Designing a minibinder against a DUF234 protein from Cecembia lonarensis

The target is a DUF234 domain-containing protein from Cecembia lonarensis, and the sequence used may be just one domain of it. The site is an exposed strand with helices and loops around it, offering backbone hydrogen bonds, hydrophobic surface and charges of both signs.

Target sequence: MKEIITRDFSTYSGRMLEDYFIQKVKTEKKYNLIGTYWEKNNQNEIDIVAVNELKKTVLFAEVKRQKKNISLEKLKYKSLHLQKQFEGYSFTFKAFGMEDM

Starting binder, 78 residues: MIEIKIRPYPGPSGRGYIVTYTNEDGQEAVMEVWRDEDDPSAFAVFQVRDRADFSLSDPRRRAERDEVLERVDELLRR

Structure prediction before any mutation:
């Protein structure tokens, strides 16, 4: 069991980090809709999209083990299609890493 | 047996569909789905995650995700 967990740790910890930060964003109670975004044919994915429909705000966030490996400029570019669906909203971009746990 | 239910939903995007997918294990995914205006064969998907431990964005579920979206596409074309 330990050997199997060790070999899968990077894949396992990546998924757990996403789930952890989704719960953390949920506990902030700033958003009424929280989820994950992807596109069928483009593989364009955003780990966390949190929406406040009353205030008309959206948080876009990426999660990696090392926060320095996240490009907020790339995240802004990845979100352009979704920003079109949230016309009139204001947008915030965040990077989450293990140091933010 | 998988089950897919689709209905129109204006949601935060103002246009789209609510898709509820139930897999063979009875796990449920609730998604807002809409077509790309520039590519009708493409979908954008927002899966609600604040209530579920099940995600179709998981790389290990890629084949399941692709099958679900292909079926959604078929149902929307009729």

Binder strand 4, from Phe43 to Val48, pairs with the target strand around Thr36 and Trp38. All structures and binding changes here are computed, not observed. Each design makes replacements in the binder and is compared with the parent sequence, meaning the best so far.

Design 1. Due to Q47E+A52L, the predicted interaction is reinforced. Binder Glu47 keeps the glutamine's backbone pairing with target Thr36 and its contact with Trp38. In the following loop, Ala52 has no steady partner, whereas the longer leucine reaches target Ile22 and Gln23. That added packing is the likelier benefit, though neither replacement is tested alone. Both carry forward.

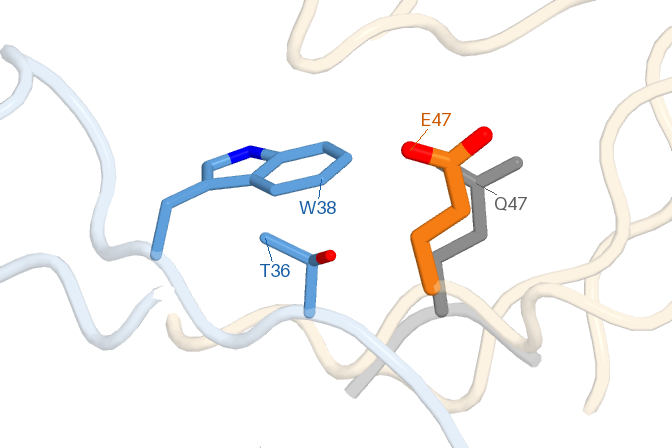
Q47E beside target Thr36 and Trp38, with the old side chain gray, the new one orange and target residues blue. Here and below, any dashes link polar atoms that lie close in one sampled model; the discussion ignores those that don't recur across predictions.

Design 2. For R49N+D53G+R62A, the predicted call is much reduced binding. The model finds no reliable placement for the binder. In the parent, binder Arg49 forms a salt bridge with target Asp19, lies against Ile22 and Gly35, and hydrogen-bonds to Thr36. Binder Asp53 and Arg62 contribute little contact, so shortening Arg49 is the main suspect.

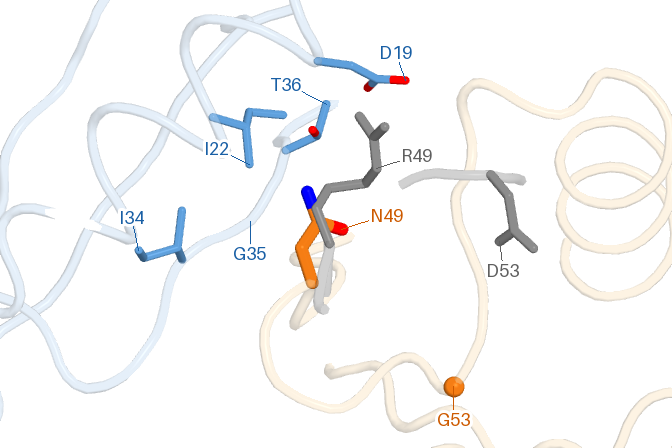
R49N+D53G with target Asp19, Ile22, Ile34, Gly35 and Thr36.

Design 3. The P12W+E47N+D58N+R65S variant is judged far worse in predicted binding. Its pose is too uncertain to read. The replacements remove the charges behind two salt bridges, binder Asp58 to target Arg15 and binder Arg65 to target Glu45, and put a bulky ring where Pro12 meets target Gln85. Any of these could matter.

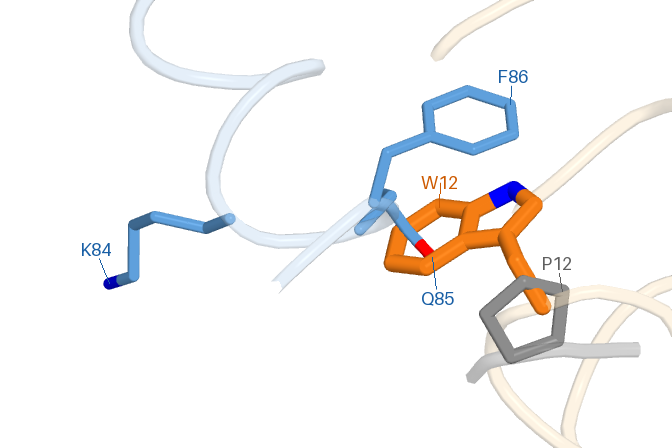
P12W overlaid on the parent pose, near target Lys84, Gln85 and Phe86.

Design 4. The binder bearing V45I+R49E+L52E is predicted to underperform the parent sequence badly. No dependable complex emerges. Binder Arg49 and Leu52 both sit by the target helix carrying Glu18, Asp19 and Ile22, where two glutamates would plausibly be repelled. The larger Ile45, at a strand position facing target Trp38, cannot be judged separately.

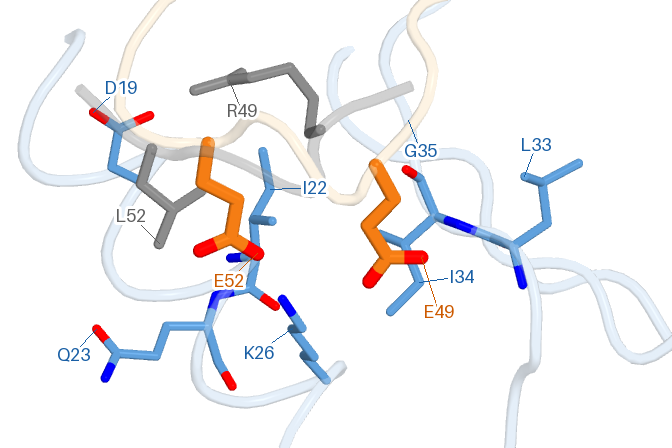
R49E+L52E overlaid on the parent pose, near target Asp19, Ile22, Gln23 and Lys26.

Design 5. The expected effect of Q27L+F43W on affinity is strongly detrimental. Binder position 27 stays off the interface, and Trp43 keeps the phenylalanine's backbone bond and packing with target Lys40. Binder Ser57 lets go of target Thr36 and Trp38, but the contacts do not explain so large a drop.

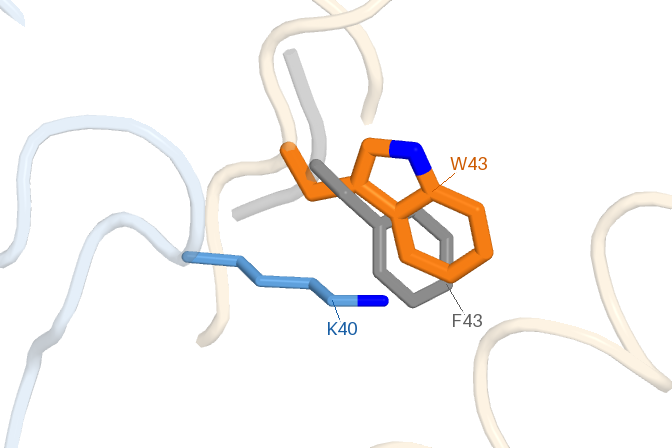
F43W beside target Lys40.

Design 6. With S13L+F43E+F46I+R60L, the modelled interaction is severely undermined. Binder Glu43 keeps its backbone bond to target Lys40 but lacks the ring's packing. Binder Phe46 covers target Leu33, Ile34, Gly35 and Val49; isoleucine retains only Gly35 of these and meets Leu82 and Phe86 instead. Binder Leu13 gains target Gln85, while position 60 remains marginal. Losing two aromatic rings from the pairing strand probably outweighs the gains.

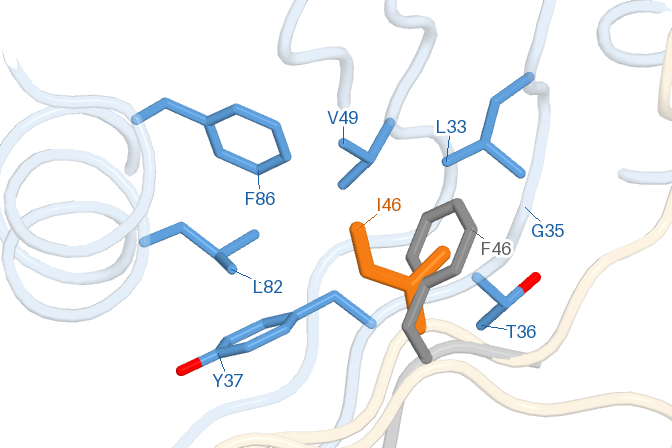
F46I among target Leu33, Gly35, Val49, Leu82 and Phe86.

Design 7. A44I+E47N+R60E draws a prediction of much weaker binding. The binder docks differently. Its position 44 leaves target Tyr37 for Val49, Leu82 and Phe86, position 47 loses its backbone pairing with target Thr36, and Glu60 has no steady partner. A branched side chain may not fit where alanine lies against Tyr37, forcing the strand out of place.

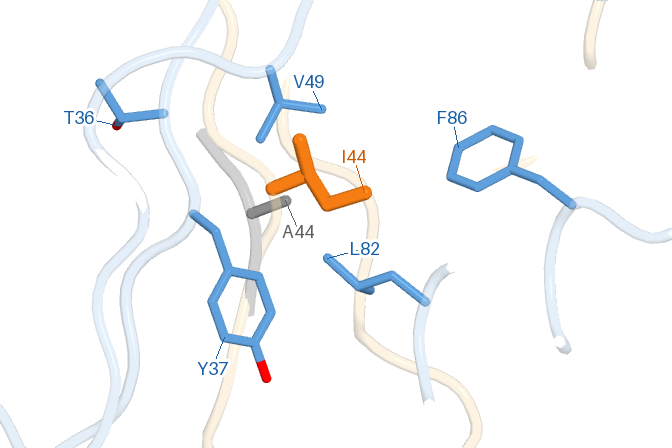
A44I with the old binder overlaid on the new pose, near target Tyr37, Val49, Leu82 and Phe86.

Design 8. Set against the parent sequence, P12V+A42E+D53G is judged better in predicted binding. Binder Val12 adds target Phe86 to the proline's contact with Gln85. Where Ala42 has no steady contact, glutamate hydrogen-bonds to the backbone of target Lys40, Asn41 and Asn42, despite the like charge of Glu39. Binder Gly53 only grazes the target but removes a negative charge near its Asp19. Each could help, and all three carry forward.

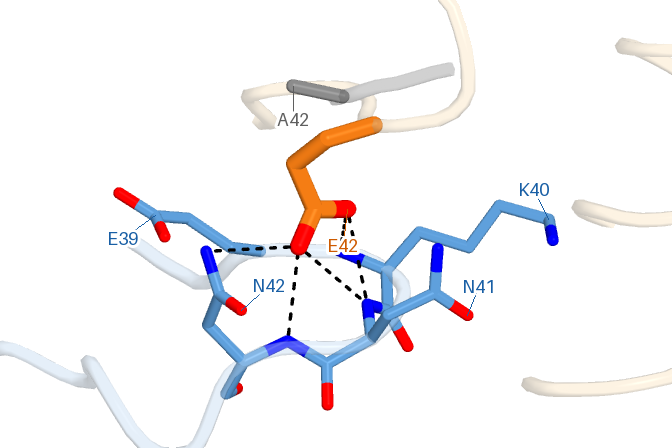
A42E beside target Glu39, Lys40, Asn41 and Asn42.

Design 9. A binder carrying E42L+R49S is expected to underperform its parent. Binder Leu42 touches target Glu39 and His81 but cannot make the glutamate's side-chain hydrogen bonds. Binder Ser49 keeps only the backbone bond to target Ile34, apparently too short to replace the arginine's packing and unable to form its salt bridge.

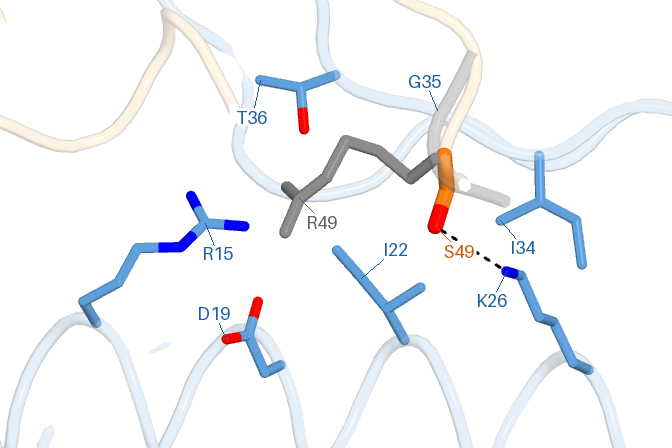
R49S with target Asp19, Ile22, Ile34, Gly35 and Thr36.

Design 10. The predicted effect of E47Q+R49D+P59A+L69M on affinity is detrimental. Binder positions 47 and 69 keep their contacts, and Ala59 gives up only a glancing one. Binder Asp49 still meets target Ile22 and Ile34 but loses the links to Asp19, Gly35 and Thr36, making the charge reversal the likeliest cause.

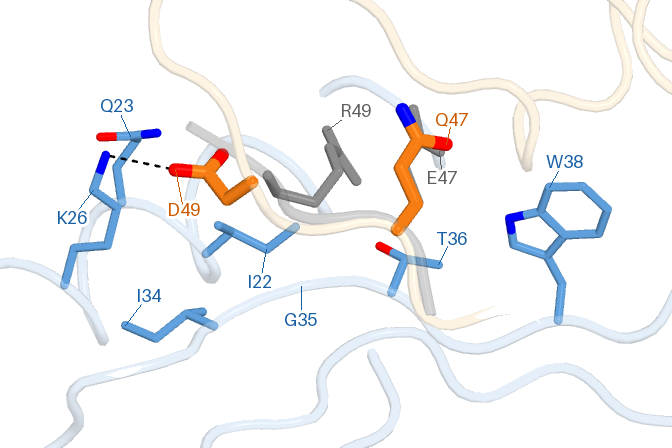
R49D+E47Q with target Ile22, Ile34, Thr36 and Trp38.

Design 11. Due to F46I+F54P+R65K, the computed interaction is undermined. Binder Ile46 reaches only target Gly35, again covering less than phenylalanine. Binder Lys65 stays on target Trp38 but loses the arginine's bonds to Glu45 and the Glu39 backbone, so positive charge alone seems insufficient, even with binder Arg62 taking over the salt bridge. Pro54 forfeits only a faint contact.

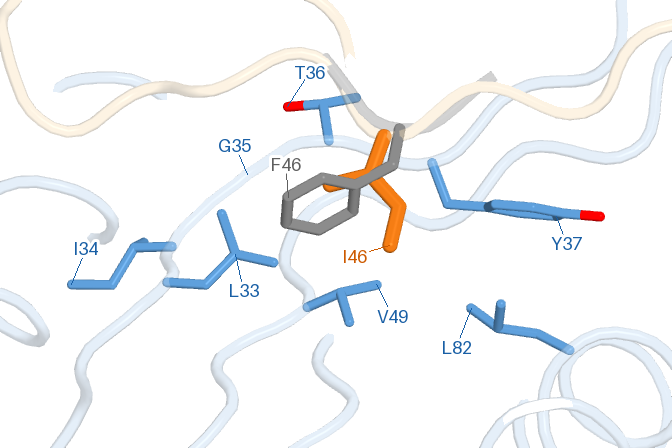
F46I among target Leu33, Ile34, Gly35 and Val49.

Design 12. The prediction for D38S+R49S+S57Q is sharply reduced binding. The binder has no trustworthy pose. Its Asp38 is peripheral in the parent, while its Ser57 rests on target Thr36. Since Ser49 still permits a pose in design 9, crowding by Gln57 may compound the loss of the arginine.

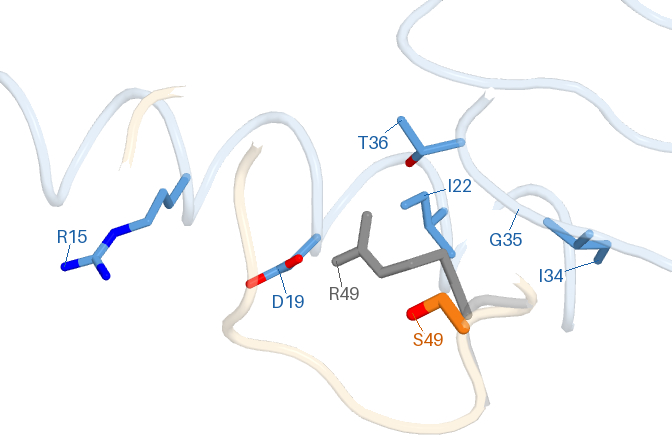
R49S near target Arg15, Asp19, Ile22 and Thr36.

Design 13. The S13D+A44H+R65Q variant is judged worse in modelled binding. Binder His44 gains a hydrogen bond to target Tyr37 and reaches Glu39 and His81. However, neutral Gln65 cannot form the salt bridge to target Glu45, Asp13 finds no partner, and binder Val12 leaves target Phe86. These losses seem to outweigh the histidine's additions.

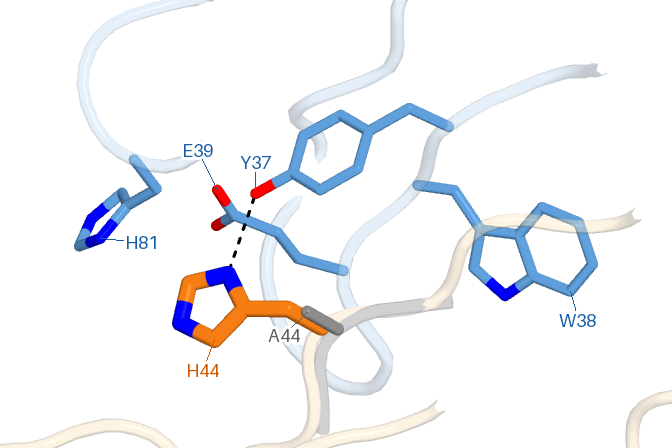
A44H with target Tyr37, Trp38, Glu39 and His81.

Design 14. The binder with S13T+L52S+D58Y is predicted to trail the parent sequence. Its Thr13 sits more fully against target Gln85, but Ser52 trades the leucine's packing on target Asp19 and Gln23 for a backbone bond to Asn32. Binder Tyr58 abandons the salt bridge to target Arg15. Both losses loosen the loop's hold on the target helix, a plausible explanation.

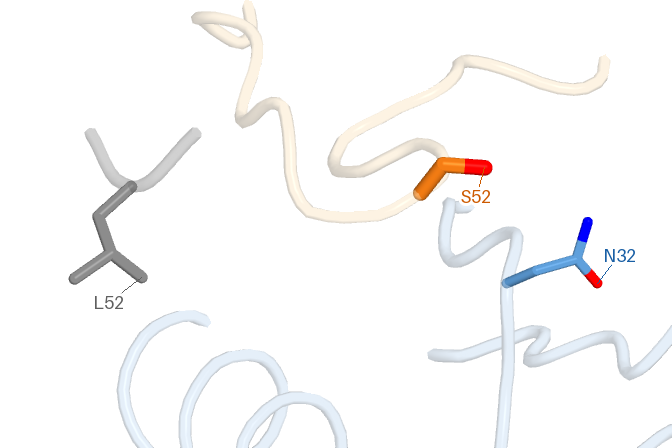
L52S near target Asn32, with the old binder overlaid on the new pose.

Design 15. The expected effect of S13F+D36R+E42V+L69M on affinity is beneficial. Where binder Ser13 only brushes target Gln85, phenylalanine nestles against Leu82 and Phe86 and makes a backbone hydrogen bond to Gln85. Neighbouring Val12 now reaches target Leu33, Val51 and Glu53. Binder Arg36 forms a salt bridge with target Glu39, while Val42 gives up hydrogen bonds but removes a like charge beside that same residue. Met69 keeps the leucine's contacts. Hydrophobic burial and better charge matching probably both contribute, and all four carry forward.

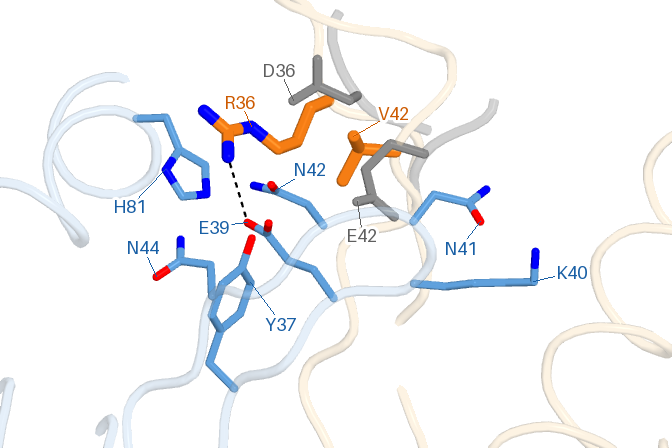
E42V+D36R with target Glu39, Asn42 and His81.

Design 16. Under R49Y+M69F, the predicted interaction is heavily undermined. Binder Tyr49 contacts target Ile22, Gln23 and Lys26 but loses the arginine's salt bridges to Glu18 and Asp19, suggesting that bulk cannot stand in for charge. Binder Phe69 keeps target Lys40 but leaves Trp38, and binder Arg65 loses target Glu45.

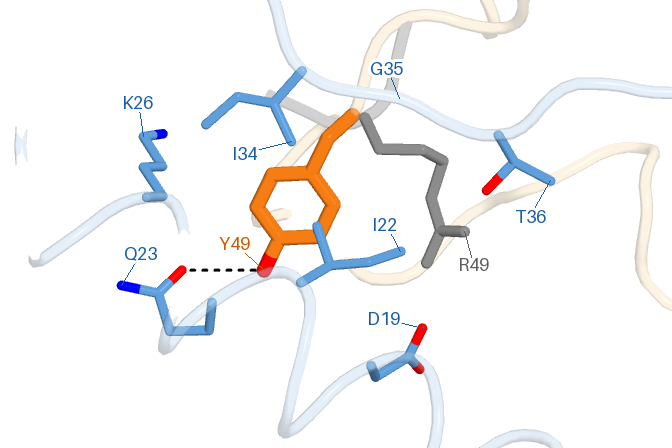
R49Y with target Asp19, Ile22, Gln23 and Lys26.

Design 17. For A44Q+R49N+E70A, the predicted call is reduced binding. Binder Gln44 adds a hydrogen bond to target Tyr37, and Asn49 preserves the arginine's packing and hydrogen bonds. What disappears is charge pairing, from binder position 49 to target Glu18 and Asp19 and from position 70 to target Lys40, which probably accounts for the decline.

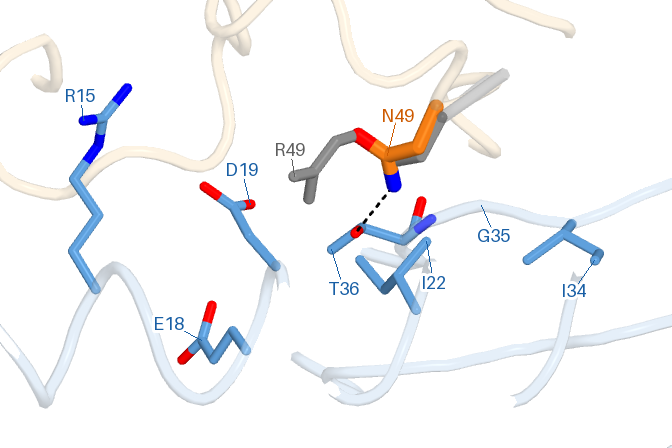
R49N with target Glu18, Asp19, Ile22 and Thr36.

Design 18. Compared with the parent sequence, V12E+F13L+R62Y+R65L is judged far worse in computed binding. The pose shifts. Binder Glu12 swaps the valine's hydrophobic packing for a like charge beside target Glu53, and Leu13 keeps target Phe86 but misses Leu82. Binder Tyr62 and Leu65 have no steady contacts, so the arginine's grip on target Trp38 and Glu45 goes too. Two separate anchors appear to weaken together.

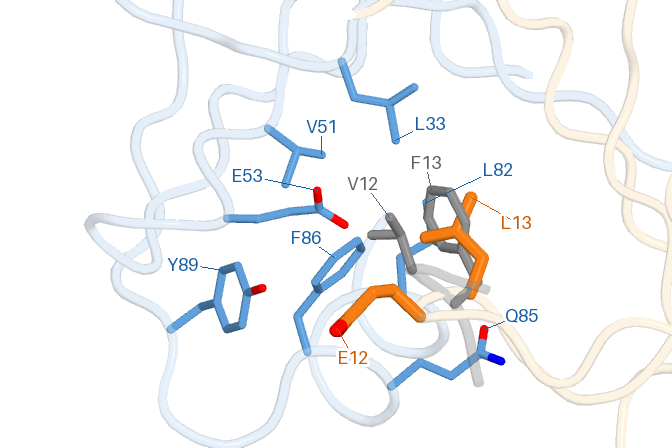
V12E+F13L with target Leu33, Val51, Glu53, Leu82 and Phe86.

Design 19. The binder bearing F13R+R65G is expected to underperform the parent sequence. Its charged Arg13 leaves target Leu82 and Phe86, and Val12 loses most of its packing as well. Binder Gly65 has no side chain to cover target Trp38, although Arg62 picks up Glu45. Lost packing at both positions is the likely cost.

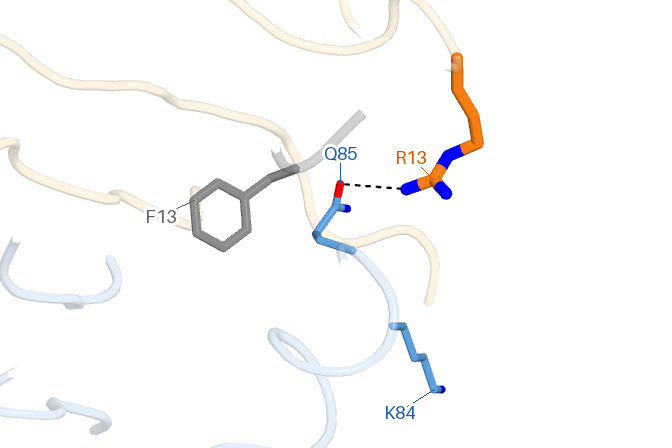
F13R near target Lys84 and Gln85, with the old binder overlaid on the new pose.

The best overall is design 15, predicted to bind far better than the starting sequence, with a confidently modelled interface. Relative to the start, it carries P12V+S13F+D36R+A42V+Q47E+A52L+D53G+L69M.

Final sequence: MIEIKIRPYPGVFGRGYIVTYTNEDGQEAVMEVWRREDDPSVFAVFEVRDRLGFSLSDPRRRAERDEVMERVDELLRR

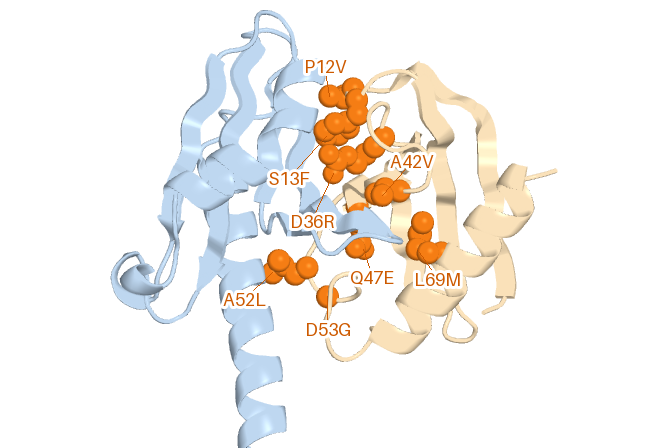
The final complex, with the target pale blue, the binder pale orange and side chains that differ from the start as orange spheres.

Because replacements always come in groups, the preferences at single positions are inferences. The predictions favor an intact backbone pairing from binder positions 43, 45, 47 and 49 to target Lys40, Trp38, Thr36 and Ile34. Along that strand, they favor phenylalanine at 43 and 46 and a small alanine at 44, against target Tyr37.

They also favor arginine at binder 49, facing target Glu18 and Asp19, and at 65, spanning target Trp38 and Glu45. Every design that replaces either one is predicted to bind worse. Binder Arg36 complements target Glu39, and binder Glu70 and Asp73 complement target Lys40.

Hydrophobic side chains complete the predicted interface: binder Val12 and Phe13 on the target patch of Leu33, Val51, Leu82 and Phe86, Leu52 against the target helix at Asp19 and Gln23, and Met69 over target Trp38. The things to avoid are charged residues at binder 12 and 13, acidic ones at 49 and 52, isoleucine at 46, and new hydrogen bonds bought at the expense of these anchors.